The target is a DUF2524 domain-containing protein from Bacillus, a domain of unknown function, and the binder is a nanobody.

Target sequence: MELVQERKDDLNKKVMDKVQQLQVKFTQERTVELNDEMKQAMEEKIILESFISEQEGTIPDVVLVTLKQKIRRLNSDIKVCEARLKAYK

Starting binder sequence: QVQLVESGGGLVQTGGSLRLSCAASGRIPDNYIFGWFRQAPGKEREFVSSIHWSYDITFYANSVKGRFTISRDNAKNTVYLQMNSLKAEDTAVYYCAAGLAGDISFRSGRGYDYWGQGTQVTVSS

Modelled complex:
């Protein structure tokens, strides 16, 4: 009885150590993914801003509104990524 | 709040190099982005480069890619702009700005919370 309980306690400790290891690895991998998503959103934002600036005065109003709406969505995506990254801290 | 002070400007010949510094006083939020802007006489302010304070995310204007390098030293609360292969068209007052990536406009500079006073860079032949 006591020897069986000591083996269960040792096994439980080993399992808990491995679970903690996997949780750390998952958090690190998710953090990398969120950083990449945020970088892509920033890159798209810069591209759209550059296009609008280079084509100033030649873009039809309905197209310009659409591009600005996409930029607002990209801003929201960046804020979501930042909020999710903060939650892992 | 945060104050930004640029330094390292000066007079240099075409082909030369300068390193600009943007020293921040105060606490910088982890999710800030720093931008370098420049304004030549009679021209509108233009975007040069930006770097995220916490992550290795950098951007460059096409006119400076391959010649300029932005970097940061978080321990010194400082952002740098290494300018190589300088040309006459790089002559401008260079400004440092800081703000949240989701709030700012990279090209127009709108939405940045803090701006420095500027440092003059003059490139002569």
């Amino acid at each position: 009885m006591e020897l069986v309980q000591e083996r269960k306690d040792d096994l439980n400790k080993k399992v808990m150590d491995k679970v903690q290891q996997l949780q750390v690895k998952f958090t690190q991998e998710r953090t990398v993914e969120l950083n990449d998503e945020m970088k892509q959103a920033m890159e798209e934002k810069i591209i759209l801003e550059s296009f609008i600036s280079e084509q100033e005065g030649t873009i039809p109003d309905v197209v310009l509104v659409t591009l600005k709406q996409k930029i607002r969505r990209l801003n929201s995506d960046i804020k979501v990524c930042e909020a999710r990254l903060k939650a892992y801290k | 709040q945060v104050q930004l002070v640029e330094s390292g400007g000066g007079l240099v010949q075409t082909g030369g190099s300068l390193r600009l510094s943007c020293a921040a006083s105060g606490r910088i939020p982890d999710n800030y982005i720093f931008g370098w802007f420049r304004q030549a006489p009679g021209k509108e302010r233009e975007f040069v480069s930006s770097i995220h304070w916490s992550y290795d995310i950098t951007f460059y204007a096409n006119s400076v890619k391959g010649r300029f390098t932005i970097s940061r030293d978080n321990a010194k609360n400082t952002v740098y702009l290494q300018m190589n292969s300088l040309k006459a068209e790089d002559t401008a007052v260079y400004y440092c700005a800081a703000g949240l990536a989701g709030d700012i406009s990279f090209r127009s500079g709108r939405g940045y919370d803090y701006w420095g006073q500027g440092t003059q860079v003059t490139v002569s032949s």

Residues are numbered sequentially along each chain as shown, not by an antibody scheme. The starting design is modelled with all three CDR loops against a largely helical face of the target. In CDR1, binder D30 forms a salt bridge with target K89, and N31 rests on target E82. In CDR2, binder Y55, I57 and F59 cover a stretch that includes target M38, M42 and I46. In CDR3, binder D103 pairs with target K79, A101 and I104 hydrogen-bond to target K45 through their backbones, S105 hydrogen-bonds to target E49, and F106 and R107 lie along the target from M42 to S50. Everything said here about structure and binding is a plausible computed prediction, not a measurement. Each mutant is compared with the reference, meaning the best design so far, and becomes the new reference only if it is predicted to be better.

Q: Binder F106, in CDR3, packs against target M42, K45 and I46, and its backbone hydrogen-bonds to target E49. The replacement is F106→L. Is binding to the target predicted to increase, decrease or stay unchanged?

A: Decreased; the mutant is predicted to bind less well, and the reference stays as it was. L106 keeps only the contact with target I46, and the backbone hydrogen bond to E49 is gone. Leucine is nonpolar too, but it is smaller and not aromatic, so it probably covers less of this patch.

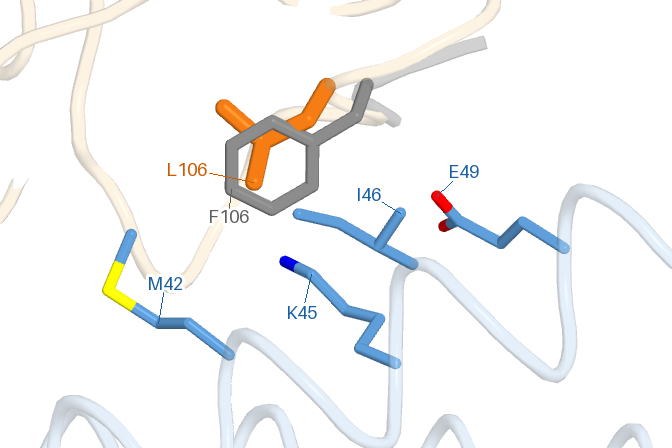
Close-up of F106→L, with the old side chain in gray, the new one in orange and target residues M42, K45, I46 and E49 in blue. Each close-up shows one of several predicted models, with close polar atoms joined by dashes; the text counts only contacts that most of the models share.

Q: Three replacements come together: Y55→F in CDR2, and L100→R and R107→F in CDR3. Binder Y55 packs on target N35, M38 and L85; L100 has no steady contact with the target; R107 lies against target E49 and S50. Is this mutant predicted to bind the target more strongly?

A: Yes, it appears to bind more strongly, and it becomes the reference. F55 still covers target N35 and M38 but leaves L85. R100 forms a salt bridge with target E82, and F107 occupies the same E49 and S50 surface as the arginine did. The new pairing of opposite charges at E82 is a likely contributor, but the three changes arrive together, so none can be given the credit.

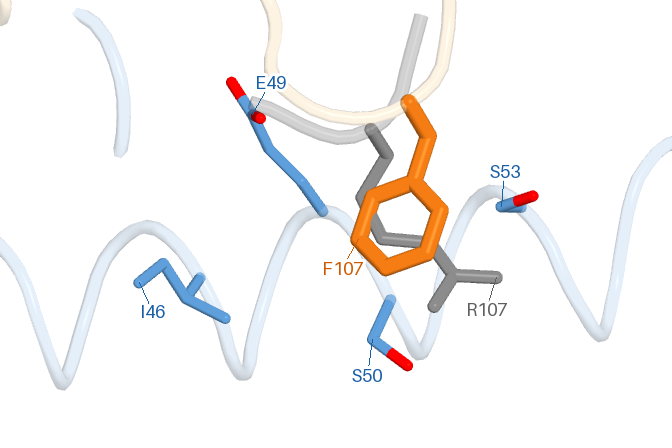
Close-up of R107→F, with target residues I46, E49, S50 and S53.

Q: Binder P29, in CDR1, makes no steady contact with the target. The replacement is P29→S. Does it make the binder stickier to the target?

A: Yes, stickier by prediction, and the mutant becomes the reference. S29 hydrogen-bonds to target E82. Nearby, binder N31 now also packs on target M38, while I57 gives up target M42. Serine brings a polar hydroxyl that proline lacks, which suits an acidic partner and may account for the gain.

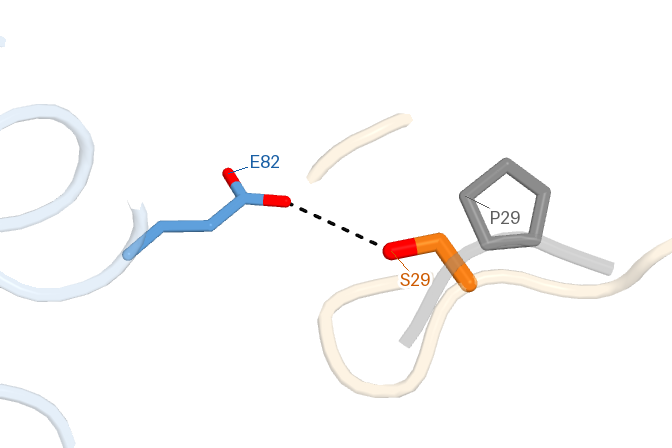
Close-up of P29→S, with target residue E82.

Q: Binder I104, in CDR3, hydrogen-bonds to target K45 through its backbone; no contact by its side chain is listed. The replacement is I104→W. Might this mutant be expected to bind the target more poorly?

A: Yes, much poorer binding is expected, and the reference is kept. The backbone hydrogen bond to target K45 survives, and W104 adds packing on target M42, as does binder F59. Against that, F106 loses its contact with K45. These contacts alone do not explain so large a drop; one possibility is that the bulky tryptophan is poorly accommodated.

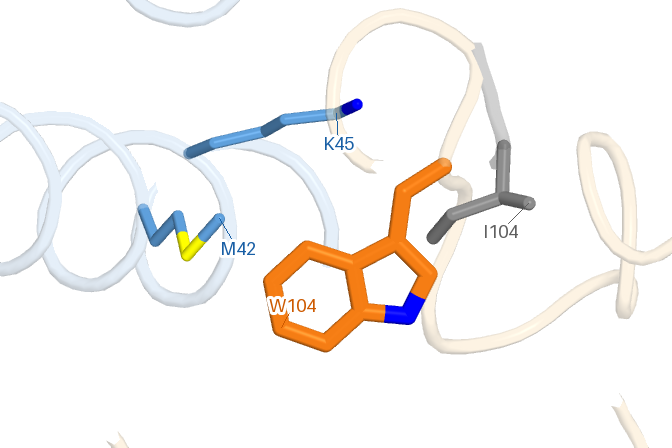
Close-up of I104→W, with target residues M42 and K45.

Q: Binder F59, in CDR2, packs on target I46 and S50. The replacement is F59→I. How would you classify the effect on binding: increased, decreased or unchanged?

A: Increased, according to the model, and the mutant becomes the reference. I59 holds on to target I46 but no longer touches S50. Binder F55 and I57 both gain contact with target M42, while I33 loses it. A smaller aliphatic side chain still suits a nonpolar isoleucine, and the added packing by its neighbors may help.

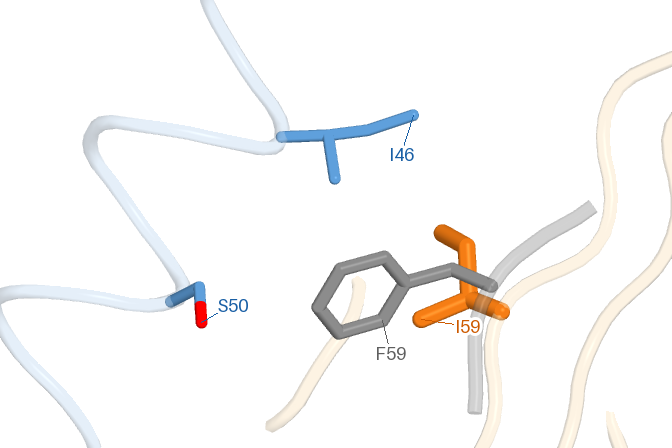
Close-up of F59→I, with target residues I46 and S50.

Q: Three replacements are made at once: S29→A in CDR1, I59→T in CDR2 and D103→E in CDR3. Binder S29 hydrogen-bonds to target E82, I59 packs on target I46, and D103 forms a salt bridge with target K79. Is the mutant predicted to bind more strongly?

A: No, it appears comparable, so the reference stays. A29 has no steady contact, and T59 makes only marginal contact with target I46. E103 keeps the salt bridge to K79 and also packs against it, and binder N62 gains a hydrogen bond to target E54. Glutamate carries the same charge as aspartate, so that pairing is preserved; the gains may offset the losses, but the separate effects cannot be told apart.

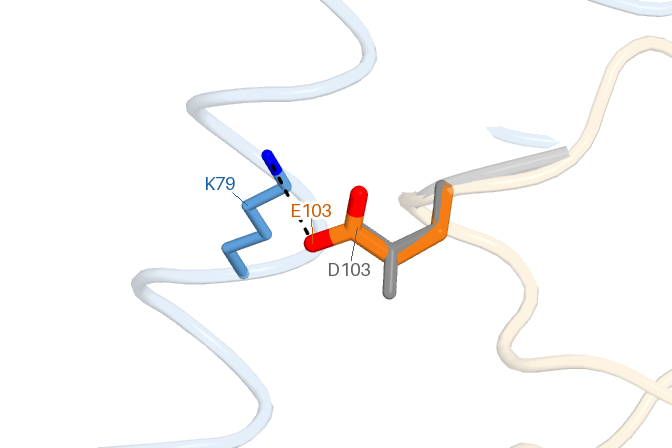
Close-up of D103→E, with target residue K79.

Q: This mutant combines N31→R in CDR1 with F55→Y and I59→P in CDR2. Binder N31 packs on target M38 and E82 and hydrogen-bonds to E82; F55 covers target N35, M38, K39 and M42; I59 packs on target I46. Does the combination make the binder stickier?

A: No, far less sticky by prediction, and the reference is retained. The model does not settle on a trustworthy placement for this mutant, so no new contacts can be read. Proline restricts the backbone, and arginine puts a large positive charge where a neutral side chain was; either might be disruptive, but the result does not say which replacement is responsible.

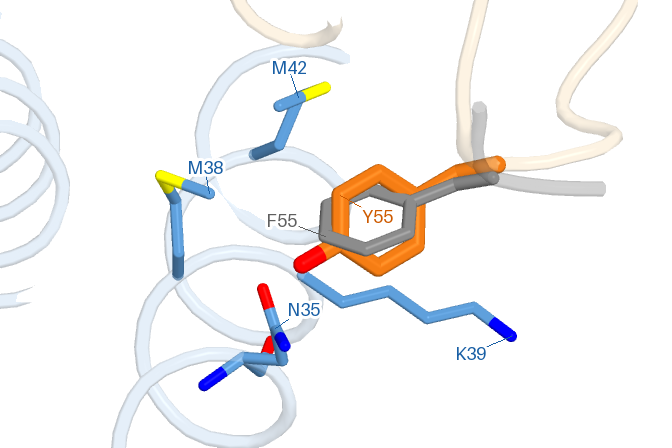
Close-up of F55→Y, with the mutant laid onto the earlier design's pose and target residues N35, M38, K39 and M42 shown.

Q: Binder F106 still packs on target M42, K45 and I46, with its backbone hydrogen-bonded to E49. The replacement this time is F106→I. Might poorer binding be expected?

A: No; binding should be similar, and the reference does not change. I106 keeps all of those contacts, including the backbone hydrogen bond, and adds packing on E49. Around it, binder I33 gains target M42 while H52 and F55 lose it. An aromatic ring does not seem essential here, provided a nonpolar side chain keeps the patch covered.

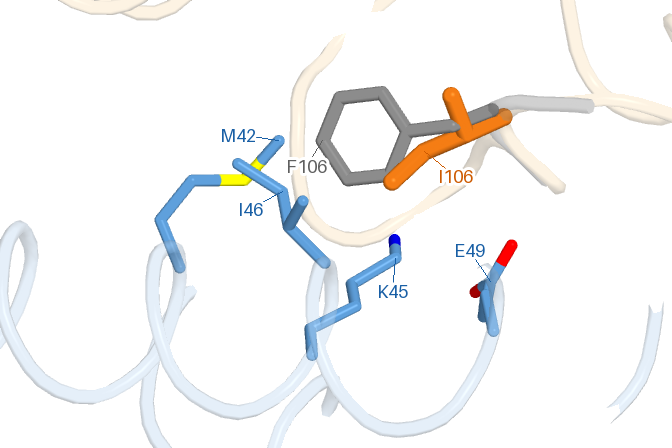
Close-up of F106→I, with target residues M42, K45, I46 and E49.

Q: Three CDR3 replacements are combined: D103→T, F106→W and F107→H. Binder D103 pairs with target K79, F106 makes the contacts just described for it, and F107 packs on target E49, S50 and S53. Is binding predicted to be increased, decreased or unchanged?

A: Decreased, and by a wide margin in the model; the reference stands. T103 only grazes target K45 and K79. W106 packs on I46 and E49 and hydrogen-bonds to E49, but leaves M42 and K45. H107 keeps E49 and S50 and drops S53. Threonine has no charge to offer K79, a likely part of the loss, though the three changes cannot be separated.

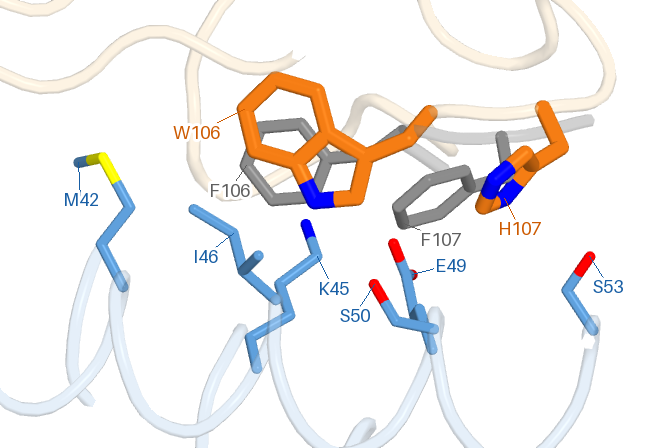
Close-up of F106→W and F107→H, with target residues M42, K45, I46, E49, S50 and S53.

Q: The replacement is F106→Y, at the same CDR3 position that covers target M42, K45 and I46 and hydrogen-bonds to E49 through its backbone. Is this mutant predicted to bind more strongly?

A: No, it appears comparable, and the reference remains. Y106 keeps target K45, I46 and the backbone hydrogen bond to E49, but loses M42. Tyrosine retains the aromatic ring and adds only a hydroxyl, which probably explains the small effect.

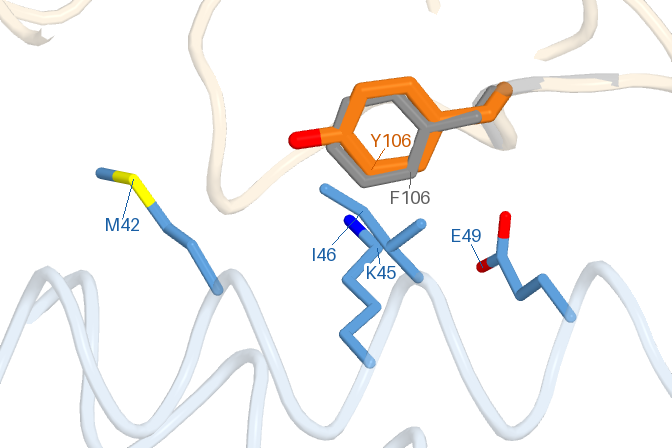
Close-up of F106→Y, with target residues M42, K45, I46 and E49.

Q: Binder F107, in CDR3, packs on target E49, S50 and S53. The replacement is F107→N. Does it make the binder stickier to the target?

A: No, less sticky by prediction, so the reference is kept. The side chain of N107 hydrogen-bonds to the backbone of target E49, but the packing on all three residues is gone. One polar contact probably does not repay the loss of a broad aromatic surface.

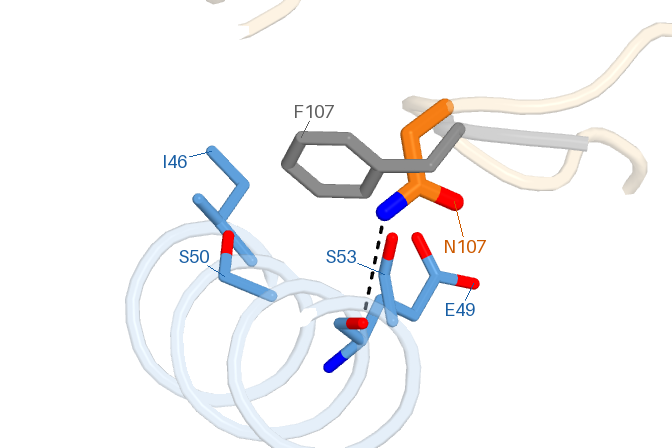
Close-up of F107→N, with target residues I46, E49, S50 and S53.

Q: Binder I104 hydrogen-bonds to target K45 through its backbone. The replacement is I104→E. Might this mutant be expected to bind more poorly?

A: Yes, poorer binding is expected, and the reference stays. The backbone hydrogen bond to K45 remains, but no salt bridge to that lysine appears. Binder I57 gains packing on target E43, N62 a hydrogen bond to E54, and G102 a backbone hydrogen bond to K45. In exchange, S29 loses its hydrogen bond to E82, and A101 loses both its M42 packing and its backbone hydrogen bond to K45. Putting a charge in place of a nonpolar side chain may unsettle the loop, though the mixed contacts do not prove it.

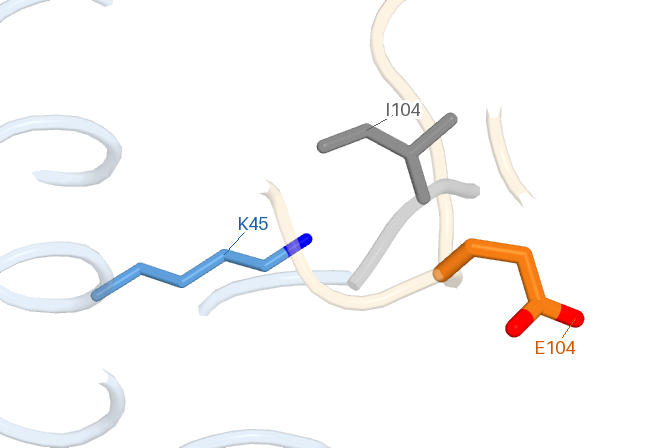
Close-up of I104→E, with target residue K45.

Q: Binder F55, in CDR2, packs on target N35, M38, K39 and M42. The replacement is F55→Y, alone this time. Would you classify its effect on binding as an increase, a decrease or no change?

A: Unchanged, by prediction, and the reference holds. Y55 keeps all four packing contacts and adds hydrogen bonds to N35, including one to its backbone. The extra polar contacts bring no clear predicted benefit, and the contacts do not show why. The result also suggests that this replacement alone does not account for the collapse of the earlier mutant that carried it with N31→R and I59→P.

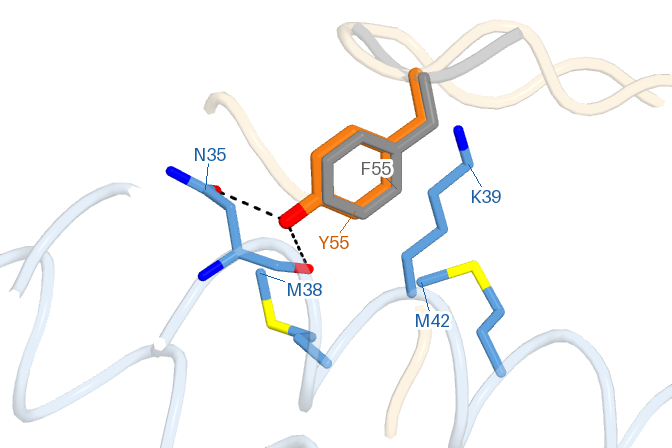
Close-up of F55→Y, with target residues N35, M38, K39 and M42.

Q: At the same position, the replacement is F55→M. Is the mutant predicted to bind the target more strongly?

A: No, it appears comparable, and the reference is unchanged. M55 packs on the same four residues, target N35, M38, K39 and M42. Methionine is also large and nonpolar, which probably lets it stand in for the ring.

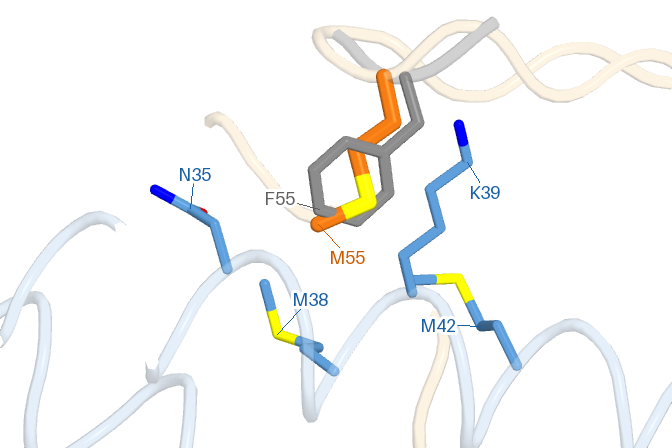
Close-up of F55→M, with target residues N35, M38, K39 and M42.

Q: Binder H52, in CDR2, packs on target M42. The replacement is H52→F. Does it make the binder stickier?

A: No, far less sticky in the model, and the reference is retained. The binder is placed differently on the target, with F52 now against V63. Phenylalanine is larger and more nonpolar than histidine, so it may favor a different nonpolar contact, but the contacts do not establish why the original placement is lost.

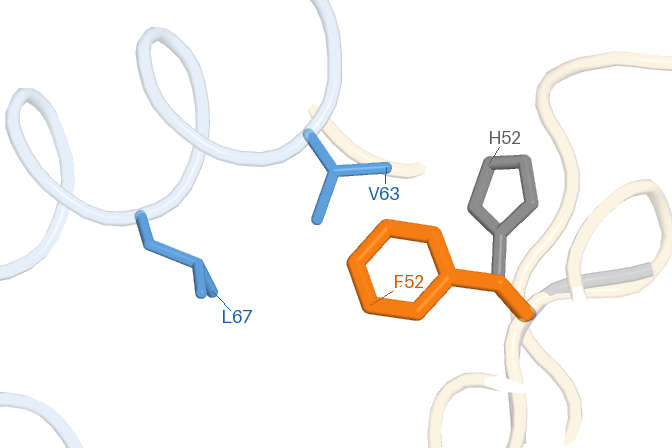
Close-up of H52→F, with the old binder laid onto the new pose and target residues V63 and L67 shown.

Q: Binder S29, in CDR1, hydrogen-bonds to target E82. The replacement is S29→E. Might poorer binding be expected?

A: No; binding should be similar, and the reference stays. E29 forms a salt bridge with target K86 but also sits close to E82, which carries the same negative charge. Attraction to one and repulsion from the other may roughly cancel.

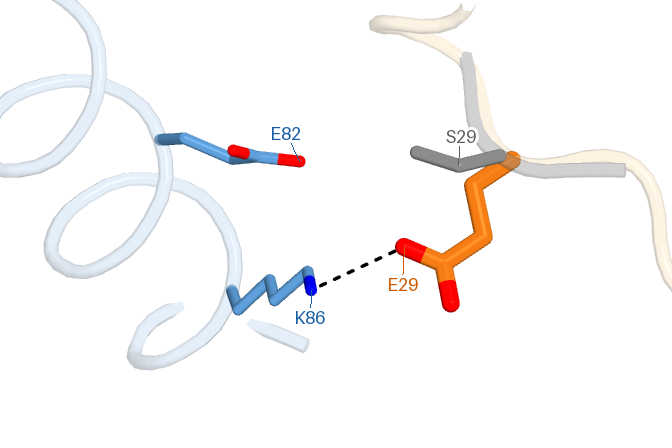
Close-up of S29→E, with target residues E82 and K86.

The best design overall is therefore the reference reached with F59→I. It differs from the start by P29→S, Y55→F, F59→I, L100→R and R107→F, and it is predicted to bind far better than the starting design.

Final binder sequence: QVQLVESGGGLVQTGGSLRLSCAASGRISDNYIFGWFRQAPGKEREFVSSIHWSFDITIYANSVKGRFTISRDNAKNTVYLQMNSLKAEDTAVYYCAAGRAGDISFFSGRGYDYWGQGTQVTVSS

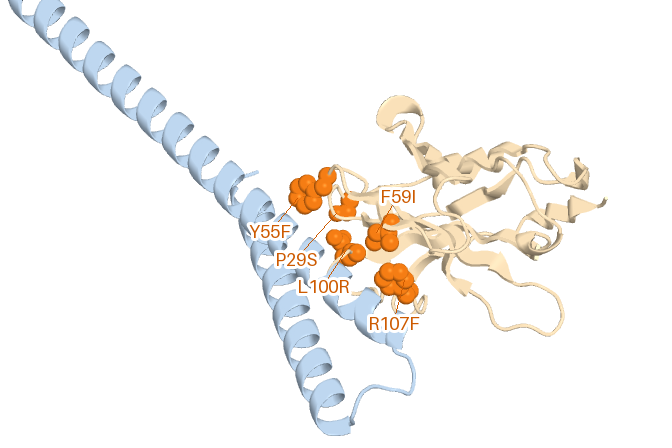
The whole final complex, with the target in pale blue, the binder in pale orange and the side chains that differ from the start as orange spheres.

What does this target want from a binder? The predictions favor a nonpolar center ringed by matched charges. At the center, target M42 and I46 are covered by binder positions 55, 57, 59 and 106. Position 55 accepts phenylalanine, tyrosine or methionine about equally. Position 59 favors isoleucine over phenylalanine. Position 106 does well with phenylalanine, isoleucine or tyrosine, whereas leucine, tried in the starting design, is disfavored. Position 107 favors phenylalanine over asparagine, to cover target E49, S50 and S53.

Around the center, an acid at 103 suits target K79, and aspartate at 30 pairs with K89, though position 30 is never varied. Arginine at 100 answers target E82, but its own share of the gain is untested. At 29, serine improves on proline, while glutamate does about as well as serine.

The predictions advise against tryptophan or glutamate at 104 and phenylalanine at 52. Arginine at 31, proline at 59, and the trio of threonine at 103, tryptophan at 106 and histidine at 107 appear only in failing combinations, so they call for caution rather than a firm verdict.